Designing a nanobody against a MADS-box domain-containing protein

Target, a MADS-box domain-containing protein from Pleosporales: MTPTSRQALPHTRSRRAANNNFQKLTKTLHQKLTKLCLEYDTQVYFLAYRNGRFSGFVSANEAGQPWLPPGQETLVGLTHY

Starting nanobody, numbered sequentially rather than by an antibody scheme: EVQLVESGGGLVQPGGSLRLSCVGSGRFLRKYILGWYRQAPGQEPEFLARIAIIGFARYADSVKGRFTISRDLAKSTVYLQMDYLKPEDTAVYYCNALNQVRYESAWGQGTQVTVSS

Predicted starting complex, target first:
């Protein structure tokens, strides 16, 4: 799906419902990531790409700076545990 | 905005015990993850212990079983109980208050702990 398409996708009732559900799910996810970070002392790097837009959630480290995840090779290894 | 002041450092013999305190002001500590770190001359800072907002603690392997983090939120204070101290524990000890979502991080100015005969 090309986000800058000159041919914008028309909104329909089912498409509006799907977008509303996506927004509700994203809000719930943000609340749960916040809970992991604050209540359970967890560092989180979350990045999503949809319809040509990036969105995400990055926790701060103890220096007050964005926490940097490990390199991609390490991340793929964690997925297979 | 939260301000932290450590105290309780000093000179102690090997095998001894010491309790560090860190008092917060300006904001309630209950909204922060609280931790202790140390730095010896010529070395990088070392993580020791952190306590999450719900109260569970985690420790660096180097101090597990000897150090205990705790807090008294009514007194706006976090503690580090240090037992079985060794000369290699000699360092300046710092407390930290962190809110990872609001990007708020505060550090105390440190308290010196010296372990020697």
């Amino acid at each position: 799906m090309t986000p800058t398409s000159r041919q914008a996708l028309p909104h329909t009732r089912s498409r509006r419902a799907a977008n509303n559900n996506f927004q509700k799910l994203t809000k719930t996810l943000h609340q749960k990531l916040t809970k992991l970070c604050l209540e359970y002392d967890t560092q989180v790097y979350f990045l999503a790409y949809r319809n040509g837009r990036f969105s995400g959630f990055v926790s701060a480290n103890e220096a007050g700076q964005p926490w940097l995840p490990p390199g991609q090779e390490t991340l793929v290894g964690l997925t297979h545990y | 905005e939260v301000q932290l002041v450590e105290s309780g450092g000093g000179l102690v013999q090997p095998g001894g015990s010491l309790r560090l305190s860190c008092v917060g002001s300006g904001r309630f500590l209950r909204k922060y993850i609280l931790g202790w770190y140390r730095q010896a001359p010529g070395q990088e800072p070392e993580f020791l212990a952190r306590i999450a907002i719900i109260g569970f603690a985690r420790y660096a392997d180097s101090v597990k079983g000897r150090f205990t983090i705790s807090r008294d939120l009514a007194k706006s204070t976090v503690y580090l109980q240090m037992d079985y101290l060794k000369p290699e524990d000699t360092a300046v000890y710092y407390c930290n208050a962190l809110n990872q979502v609001r990007y708020e991080s505060a550090w105390g100015q440190g308290t010196q702990v010296t372990v020697s005969s």

All structures and binding effects here come from computation, not from measurement.

Step 1. What happens to predicted binding when the binder carries I33→L + I53→L + I54→S? Its I33, in CDR1, touches target L38 and D41. In CDR2, I53 makes a backbone hydrogen bond with target L38, and I54 rests on target E39 and Y40. Result: Binding probably improves, and this becomes the running best. Both leucines keep the old contacts, while S54 hydrogen-bonds to the target's E39 backbone. A small polar residue may suit this helix end, though the replacements are not tested separately.

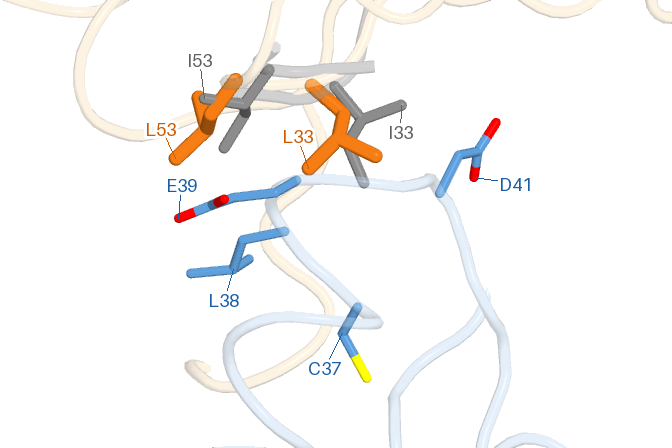
I33→L and I53→L by target C37, L38, E39 and D41, with old side chains gray, new ones orange and target residues blue. Throughout, dashed lines are the polar contacts of just the one model drawn; the text follows the consensus of the predictions, so the two can differ.

Step 2. Is the R50→Q + S54→D + R58→S variant predicted to hold the target more tightly? Both CDR2 arginines form salt bridges with target D41, and S54 bonds to the target's E39 backbone. Result: Seemingly not; its modelled grip loosens greatly. The binder shifts, with Q50 and S58 on target L38 and D54 paired with target K35. Losing two positive charges and adding a negative one probably suits the original acidic patch poorly.

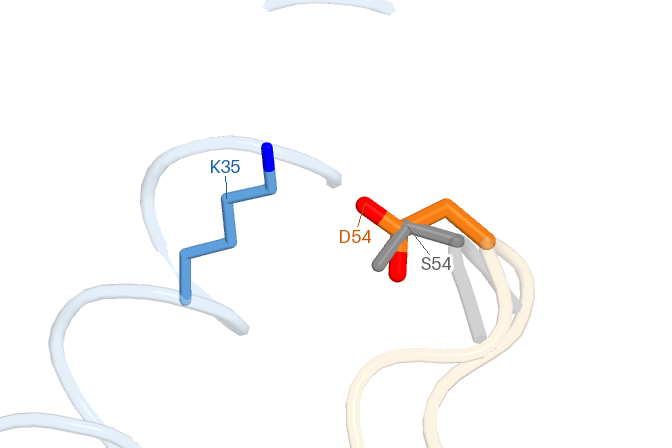
S54→D by target K35, with the old binder laid onto the new pose.

Step 3. If the binder carried K31→R + Y103→G, would computed binding get stronger? K31 has no steady contact, while Y103, in CDR3, bonds to the target's V58 backbone and lies across its V58, S59, A60, Q65 and P66. Result: No, it is predicted to weaken sharply. R31 only grazes target L38, and G103 target A60 and G64. Binder L33 leaves target L38, while binder R50 gains a salt bridge to target E62. Losing the ring's broad contact may be costly in this particular design.

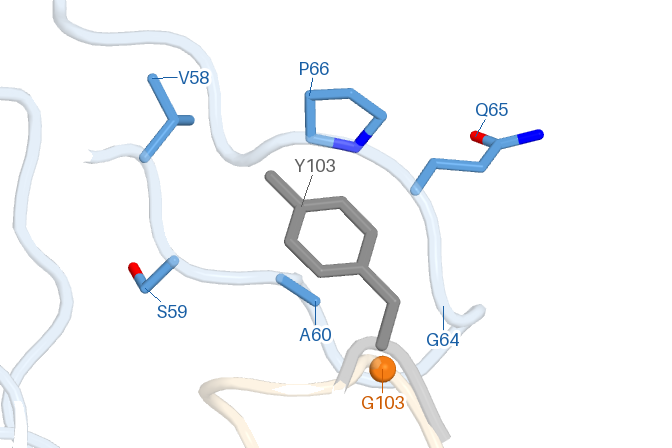
Y103→G by target V58, S59, A60, G64, Q65 and P66.

Step 4. Frankly, is A52→V + R58→K + V101→H bad news for binding? A52 sits against target E39 and Y40, R58 pairs with target D41, and V101 touches T34 and L38 on the target's helix. Result: Yes, predicted binding suffers badly, and no reliable pose emerges. Lysine keeps the charge, but its shorter reach, or crowding at binder positions 52 and 101, could spoil the fit.

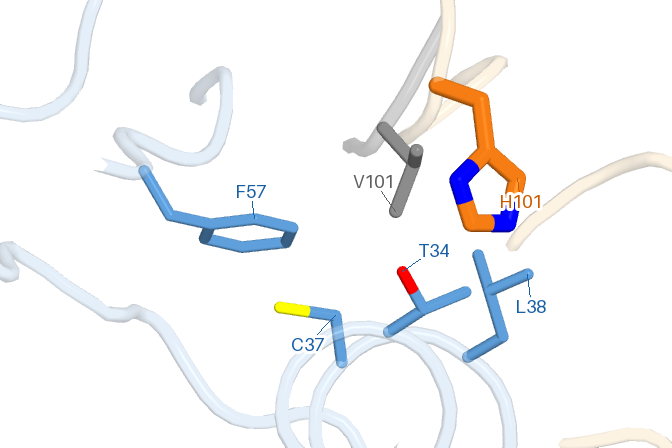
V101→H laid onto the earlier pose, by target T34, C37, L38 and F57.

Step 5. Might the L53→A + S54→D + Y103→I variant be expected to bind more poorly? L53 and S54 hydrogen-bond to the target's backbone at L38 and E39, and Y103 covers target V58 to A60, Q65 and P66. Result: Yes, much poorer binding is expected, and the binder's placement is uncertain. Alanine offers less packing surface, and aspartate may be repelled by target E39.

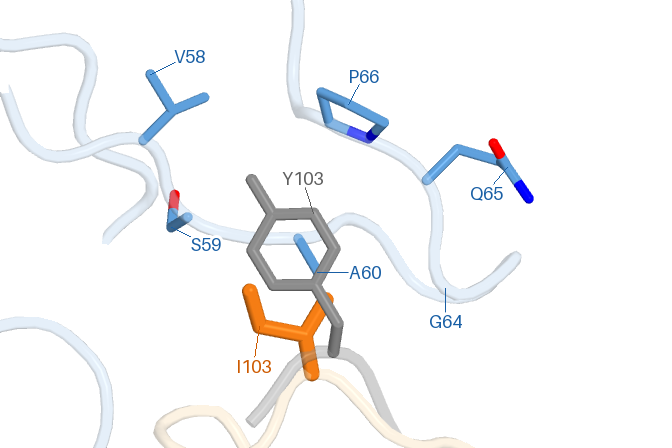
Y103→I laid onto the earlier pose, by target V58 to A60 and G64 to P66.

Step 6. What happens to predicted binding with L29→F + L98→F? L29 makes no lasting contact, while L98, in CDR3, leans on the target's loop at N61 and E62. Result: Binding probably stays level, so neither replacement is kept. F29 also finds no partner, and F98 settles on target A60 and N61. Binder R50 gains a salt bridge to target E62, but binder F56 loses its packing on target Y40. Gains and losses may cancel.

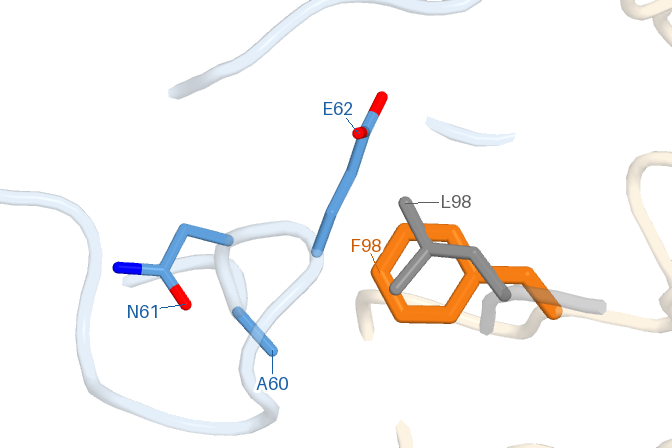
L98→F by target A60, N61 and E62.

Step 7. Is the R50→Y + A52→K + N96→K + N99→Y variant predicted to hold on more tightly? R50 pairs with target D41, and A52 touches target E39 and Y40. N96 just brushes target E62, and N99 target L38 and A60. Result: Seemingly not; its modelled grip is far looser, with no dependable pose. The new lysines apparently cannot make up for the lost salt bridge, and K52 may be too bulky for its spot.

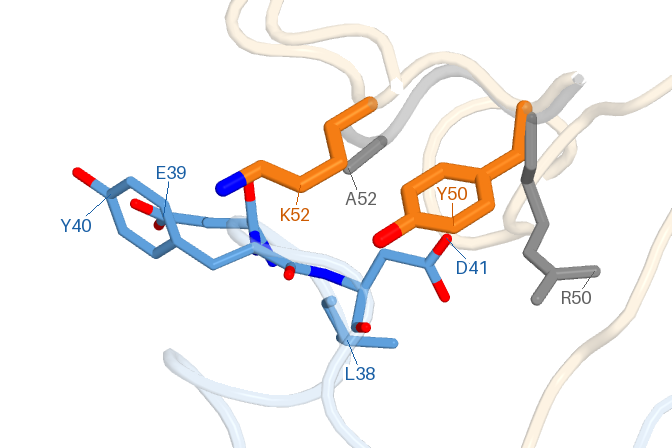
A52→K and R50→Y laid onto the earlier pose, by target L38 to D41.

Step 8. If the binder carried F28→V + K31→R + F56→Y + Q100→N, would modelled binding get stronger? F28 and K31 lack steady contacts, and F56 touches target Y40. Q100 nestles against target C37, S59 and A60, bonding to the target's backbone at C37, T42 and A60. Result: Yes, it is predicted to strengthen, giving a new running best. Y56 now also reaches target D41, and the shorter N100 keeps the packing and the bonds to target T42 and A60. V28 and R31 remain unengaged, so positions 56 and 100 are the likelier contributors, though neither is isolated.

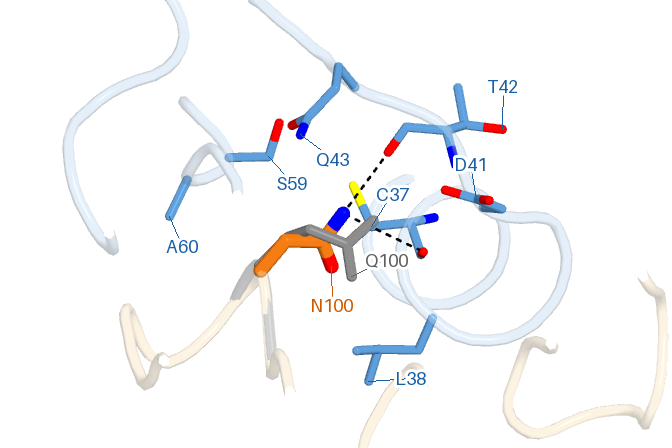
Q100→N by target C37, L38, D41, T42, Q43, S59 and A60.

Step 9. Is L33→I + L98→H + Y103→G + S105→N bad news for binding? L33 touches target D41, L98 touches target N61 and E62, Y103 bonds to the target's V58 and S59 backbone, and S105 to its E62 backbone. Result: Yes, computed binding suffers. I33 and N105 keep the old contacts and H98 bonds to the target's N61 backbone, but G103 makes little contact. Binder N100 stops packing against target S59 and A60, and binder W107 loses its bond to target E62. These losses may outweigh the new bonds.

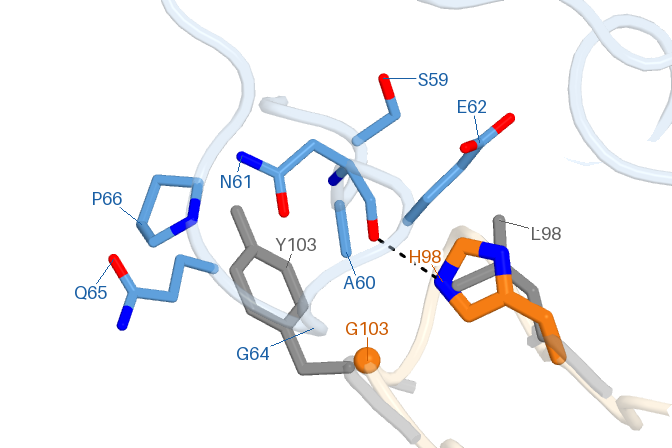
Y103→G and L98→H by target S59 to E62 and G64 to P66.

Step 10. Might L33→H + Y56→H + N100→T + S105→Q make predicted binding poorer? L33 touches target D41, and Y56 target Y40 and D41. N100 bonds to the target's backbone at T42 and A60, and S105 at E62. Result: Yes, far poorer binding is expected. H33 gains bonds to the target's C37 and L38 backbone, but H56 loses steady contact and Q105 only skims the loop. T100 holds target A60 alone, probably because threonine cannot match an amide's reach to target T42.

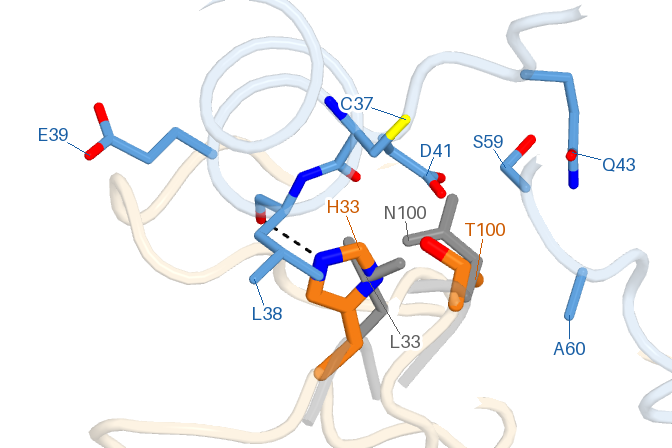
N100→T and L33→H by target C37, L38, D41, S59 and A60.

Step 11. What happens to computed binding with Y56→F + N96→D + V101→L + S105→Y? Y56 lies on target Y40 and D41, and V101 fits among target T34, C37, L38 and F57. N96 grazes target E62, whose backbone bonds to S105. Result: Binding probably deteriorates severely, leaving no trustworthy pose. Leucine may overfill valine's niche, and D96 may repel target E62.

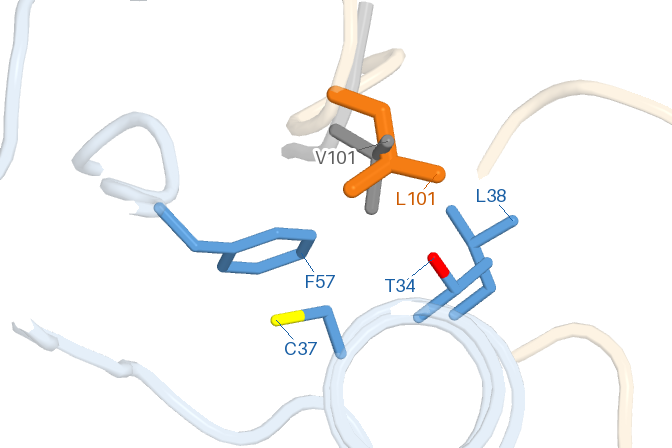
V101→L by target T34, C37, L38 and F57.

Step 12. Is the L98→F + N100→D variant expected to hold on more tightly? L98 rests on target N61 and E62, and N100 bonds to the target's T42 and A60 backbone. Result: Seemingly not; its predicted grip loosens drastically, and its position is unresolved. L98→F was tolerated in step 6, so suspicion falls on D100. Aspartate has asparagine's shape, but its charged side chain cannot donate a hydrogen bond to a backbone carbonyl.

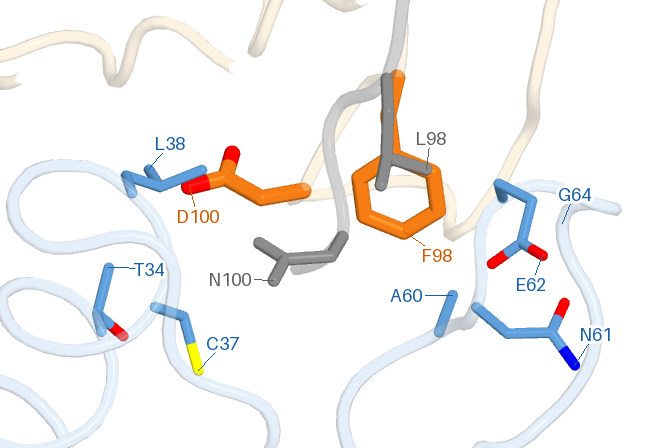
N100→D and L98→F laid onto the earlier pose, by target C37, L38 and A60 to E62.

Step 13. If the binder carried L33→M + N100→L, would computed binding get stronger? L33 touches target D41, while N100 packs against target C37, S59 and A60 and bonds to the nearby backbone. Result: No, it is predicted to weaken greatly, without a convincing pose. Leucine is near asparagine in size, so the missing amide is a plausible cause, though M33 may contribute.

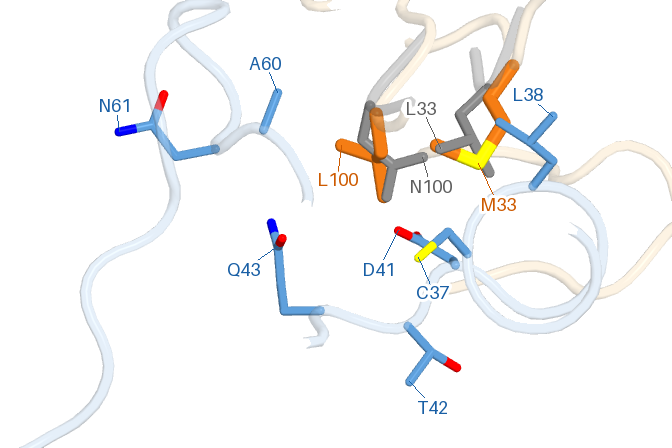
N100→L and L33→M by target C37, L38, D41, T42 and A60.

Step 14. Honestly, is L98→F + Y103→G bad news for binding? L98 touches target N61 and E62. Y103 spans target V58 to A60, Q65 and P66, bonding to the strand's backbone. Result: No, good news: predicted binding rises, and this becomes the running best. F98 keeps both loop contacts, while G103 hardly meets the target. Binder L33 regains target L38, binder R50 forms salt bridges with both target D41 and E62, and binder S54 adds a backbone bond to target E39. Glycine may let CDR3 settle around the larger F98, but the contacts do not fully explain the contrast with steps 3 and 9.

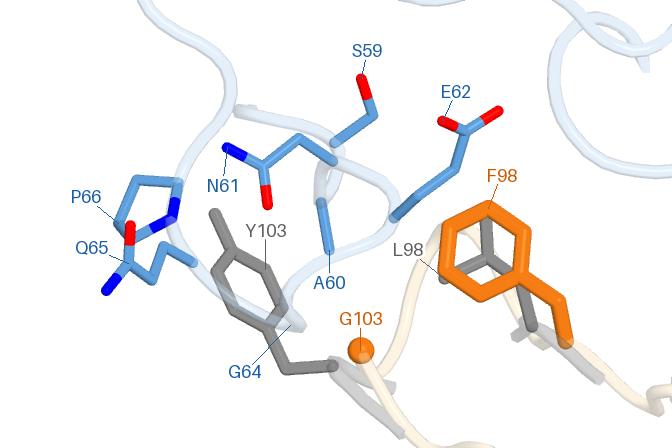
Y103→G and L98→F by target S59 to E62 and G64 to P66.

Step 15. What happens to predicted binding with L33→Y + R50→E + N100→F? L33 touches target L38 and D41, R50 pairs with target D41 and E62, and N100 bonds to the target's C37, T42 and A60 backbone. Result: Binding probably deteriorates steeply, and no clear pose is found. Glutamate would likely repel both target acids, and the two rings may not fit.

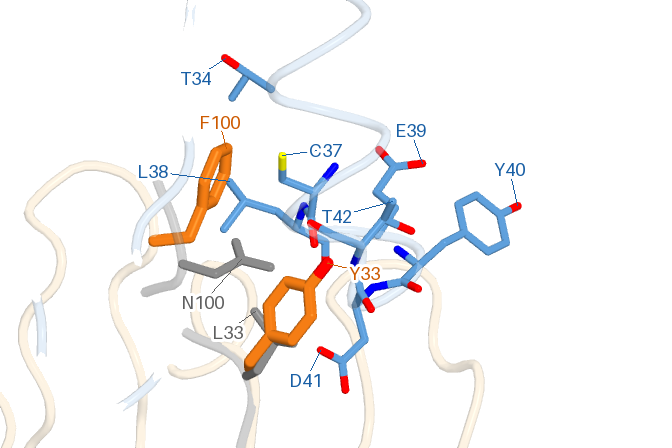
N100→F and L33→Y laid onto the earlier pose, by target T34 and C37 to T42.

Step 16. Is the R50→I + L53→G + F98→N variant predicted to hold on more tightly? R50 bridges target D41 and E62, L53 lies on target L38 and E39, and F98 covers target N61 and E62. Result: Seemingly not; its computed grip is much weaker, and the binder cannot be placed reliably. Removing the salt bridges while shrinking two hydrophobic side chains probably leaves too little support.

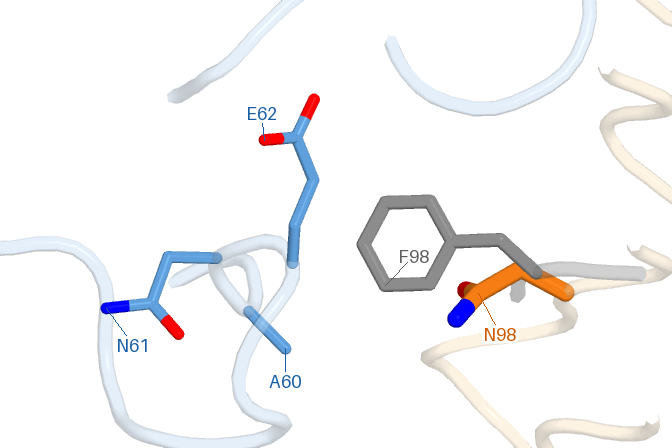
F98→N laid onto the earlier pose, by target A60, N61 and E62.

Step 17. If the binder carried R50→F + L53→Y + Y56→L, would modelled binding get stronger? R50 pairs with target D41 and E62, while L53 and Y56 together cover target L38 to D41. Result: No, it is expected to weaken markedly, with no settled pose. Phenylalanine cannot replace arginine's charge, and swapping the leucine and tyrosine may upset the fit around the helix end.

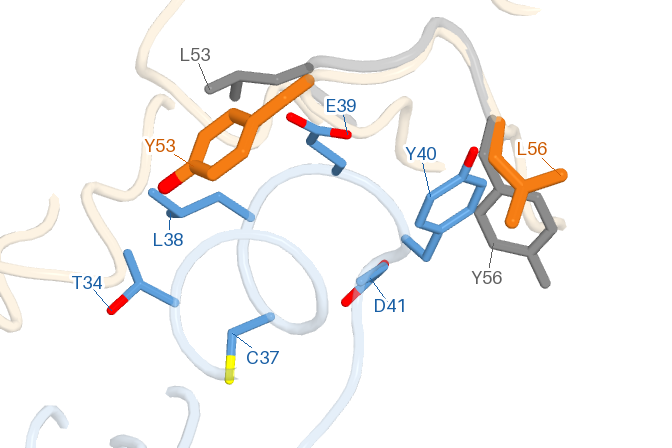
L53→Y and Y56→L laid onto the earlier pose, by target T34 and C37 to D41.

Step 18. Might the L53→Y + N100→A variant be predicted to bind more poorly? L53 packs against target L38 and E39 and bonds to the former's backbone. N100 bonds to the target's C37, T42 and A60 backbone. Result: Yes, much poorer binding is expected. Y53 has no steady contact, and neighboring binder A52 and S54 each lose an interaction. A100 keeps only the backbone bond to target A60. Both CDR2 and CDR3 appear to lose anchorage.

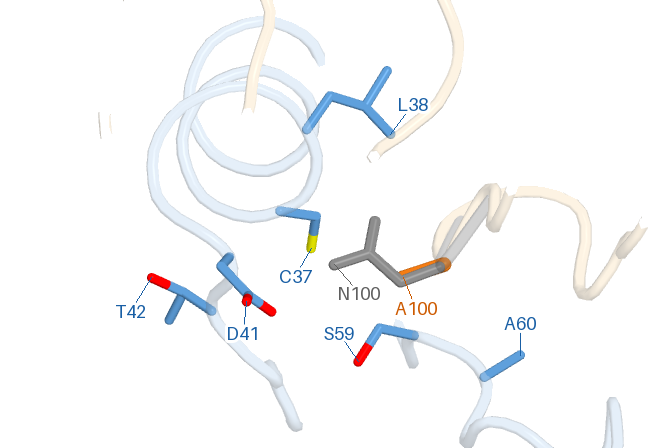
N100→A by target C37, L38, D41, T42, S59 and A60.

The best design overall comes from step 14 and is predicted to bind far better than the start, with a confidently modelled interface. It carries I33→L + I53→L + I54→S from step 1, F28→V + K31→R + F56→Y + Q100→N from step 8, and L98→F + Y103→G from step 14.

Final nanobody: EVQLVESGGGLVQPGGSLRLSCVGSGRVLRRYLLGWYRQAPGQEPEFLARIALSGYARYADSVKGRFTISRDLAKSTVYLQMDYLKPEDTAVYYCNAFNNVRGESAWGQGTQVTVSS

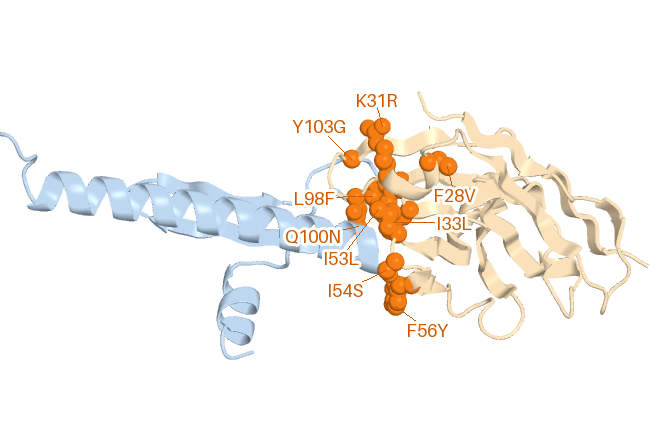
The final complex, with the target pale blue, the binder pale orange and side chains that differ from the start as orange spheres.

What does this target want from a binder? Replacements always came in groups, so single-position preferences are inferences. The predictions favor arginines at binder positions 50 and 58, both facing target D41, with R50 also reaching target E62. They favor an amide at binder position 100 to bond with the target's backbone at C37 and T42, beside a compact V101 against the helix. Around target L38 to D41, they favor binder leucines at 33 and 53, a small A52, a polar S54 and an aromatic ring at 56. Binder position 98 suits a hydrophobic side chain over target N61 and E62, and glycine at 103 features in an improvement only alongside F98.

The predictions disfavor designs that replace either arginine, remove the amide at 100, enlarge 52 or 101, make 53 tiny or aromatic, or bring acidic side chains to this already acidic site at binder positions 50, 54, 96 or 100.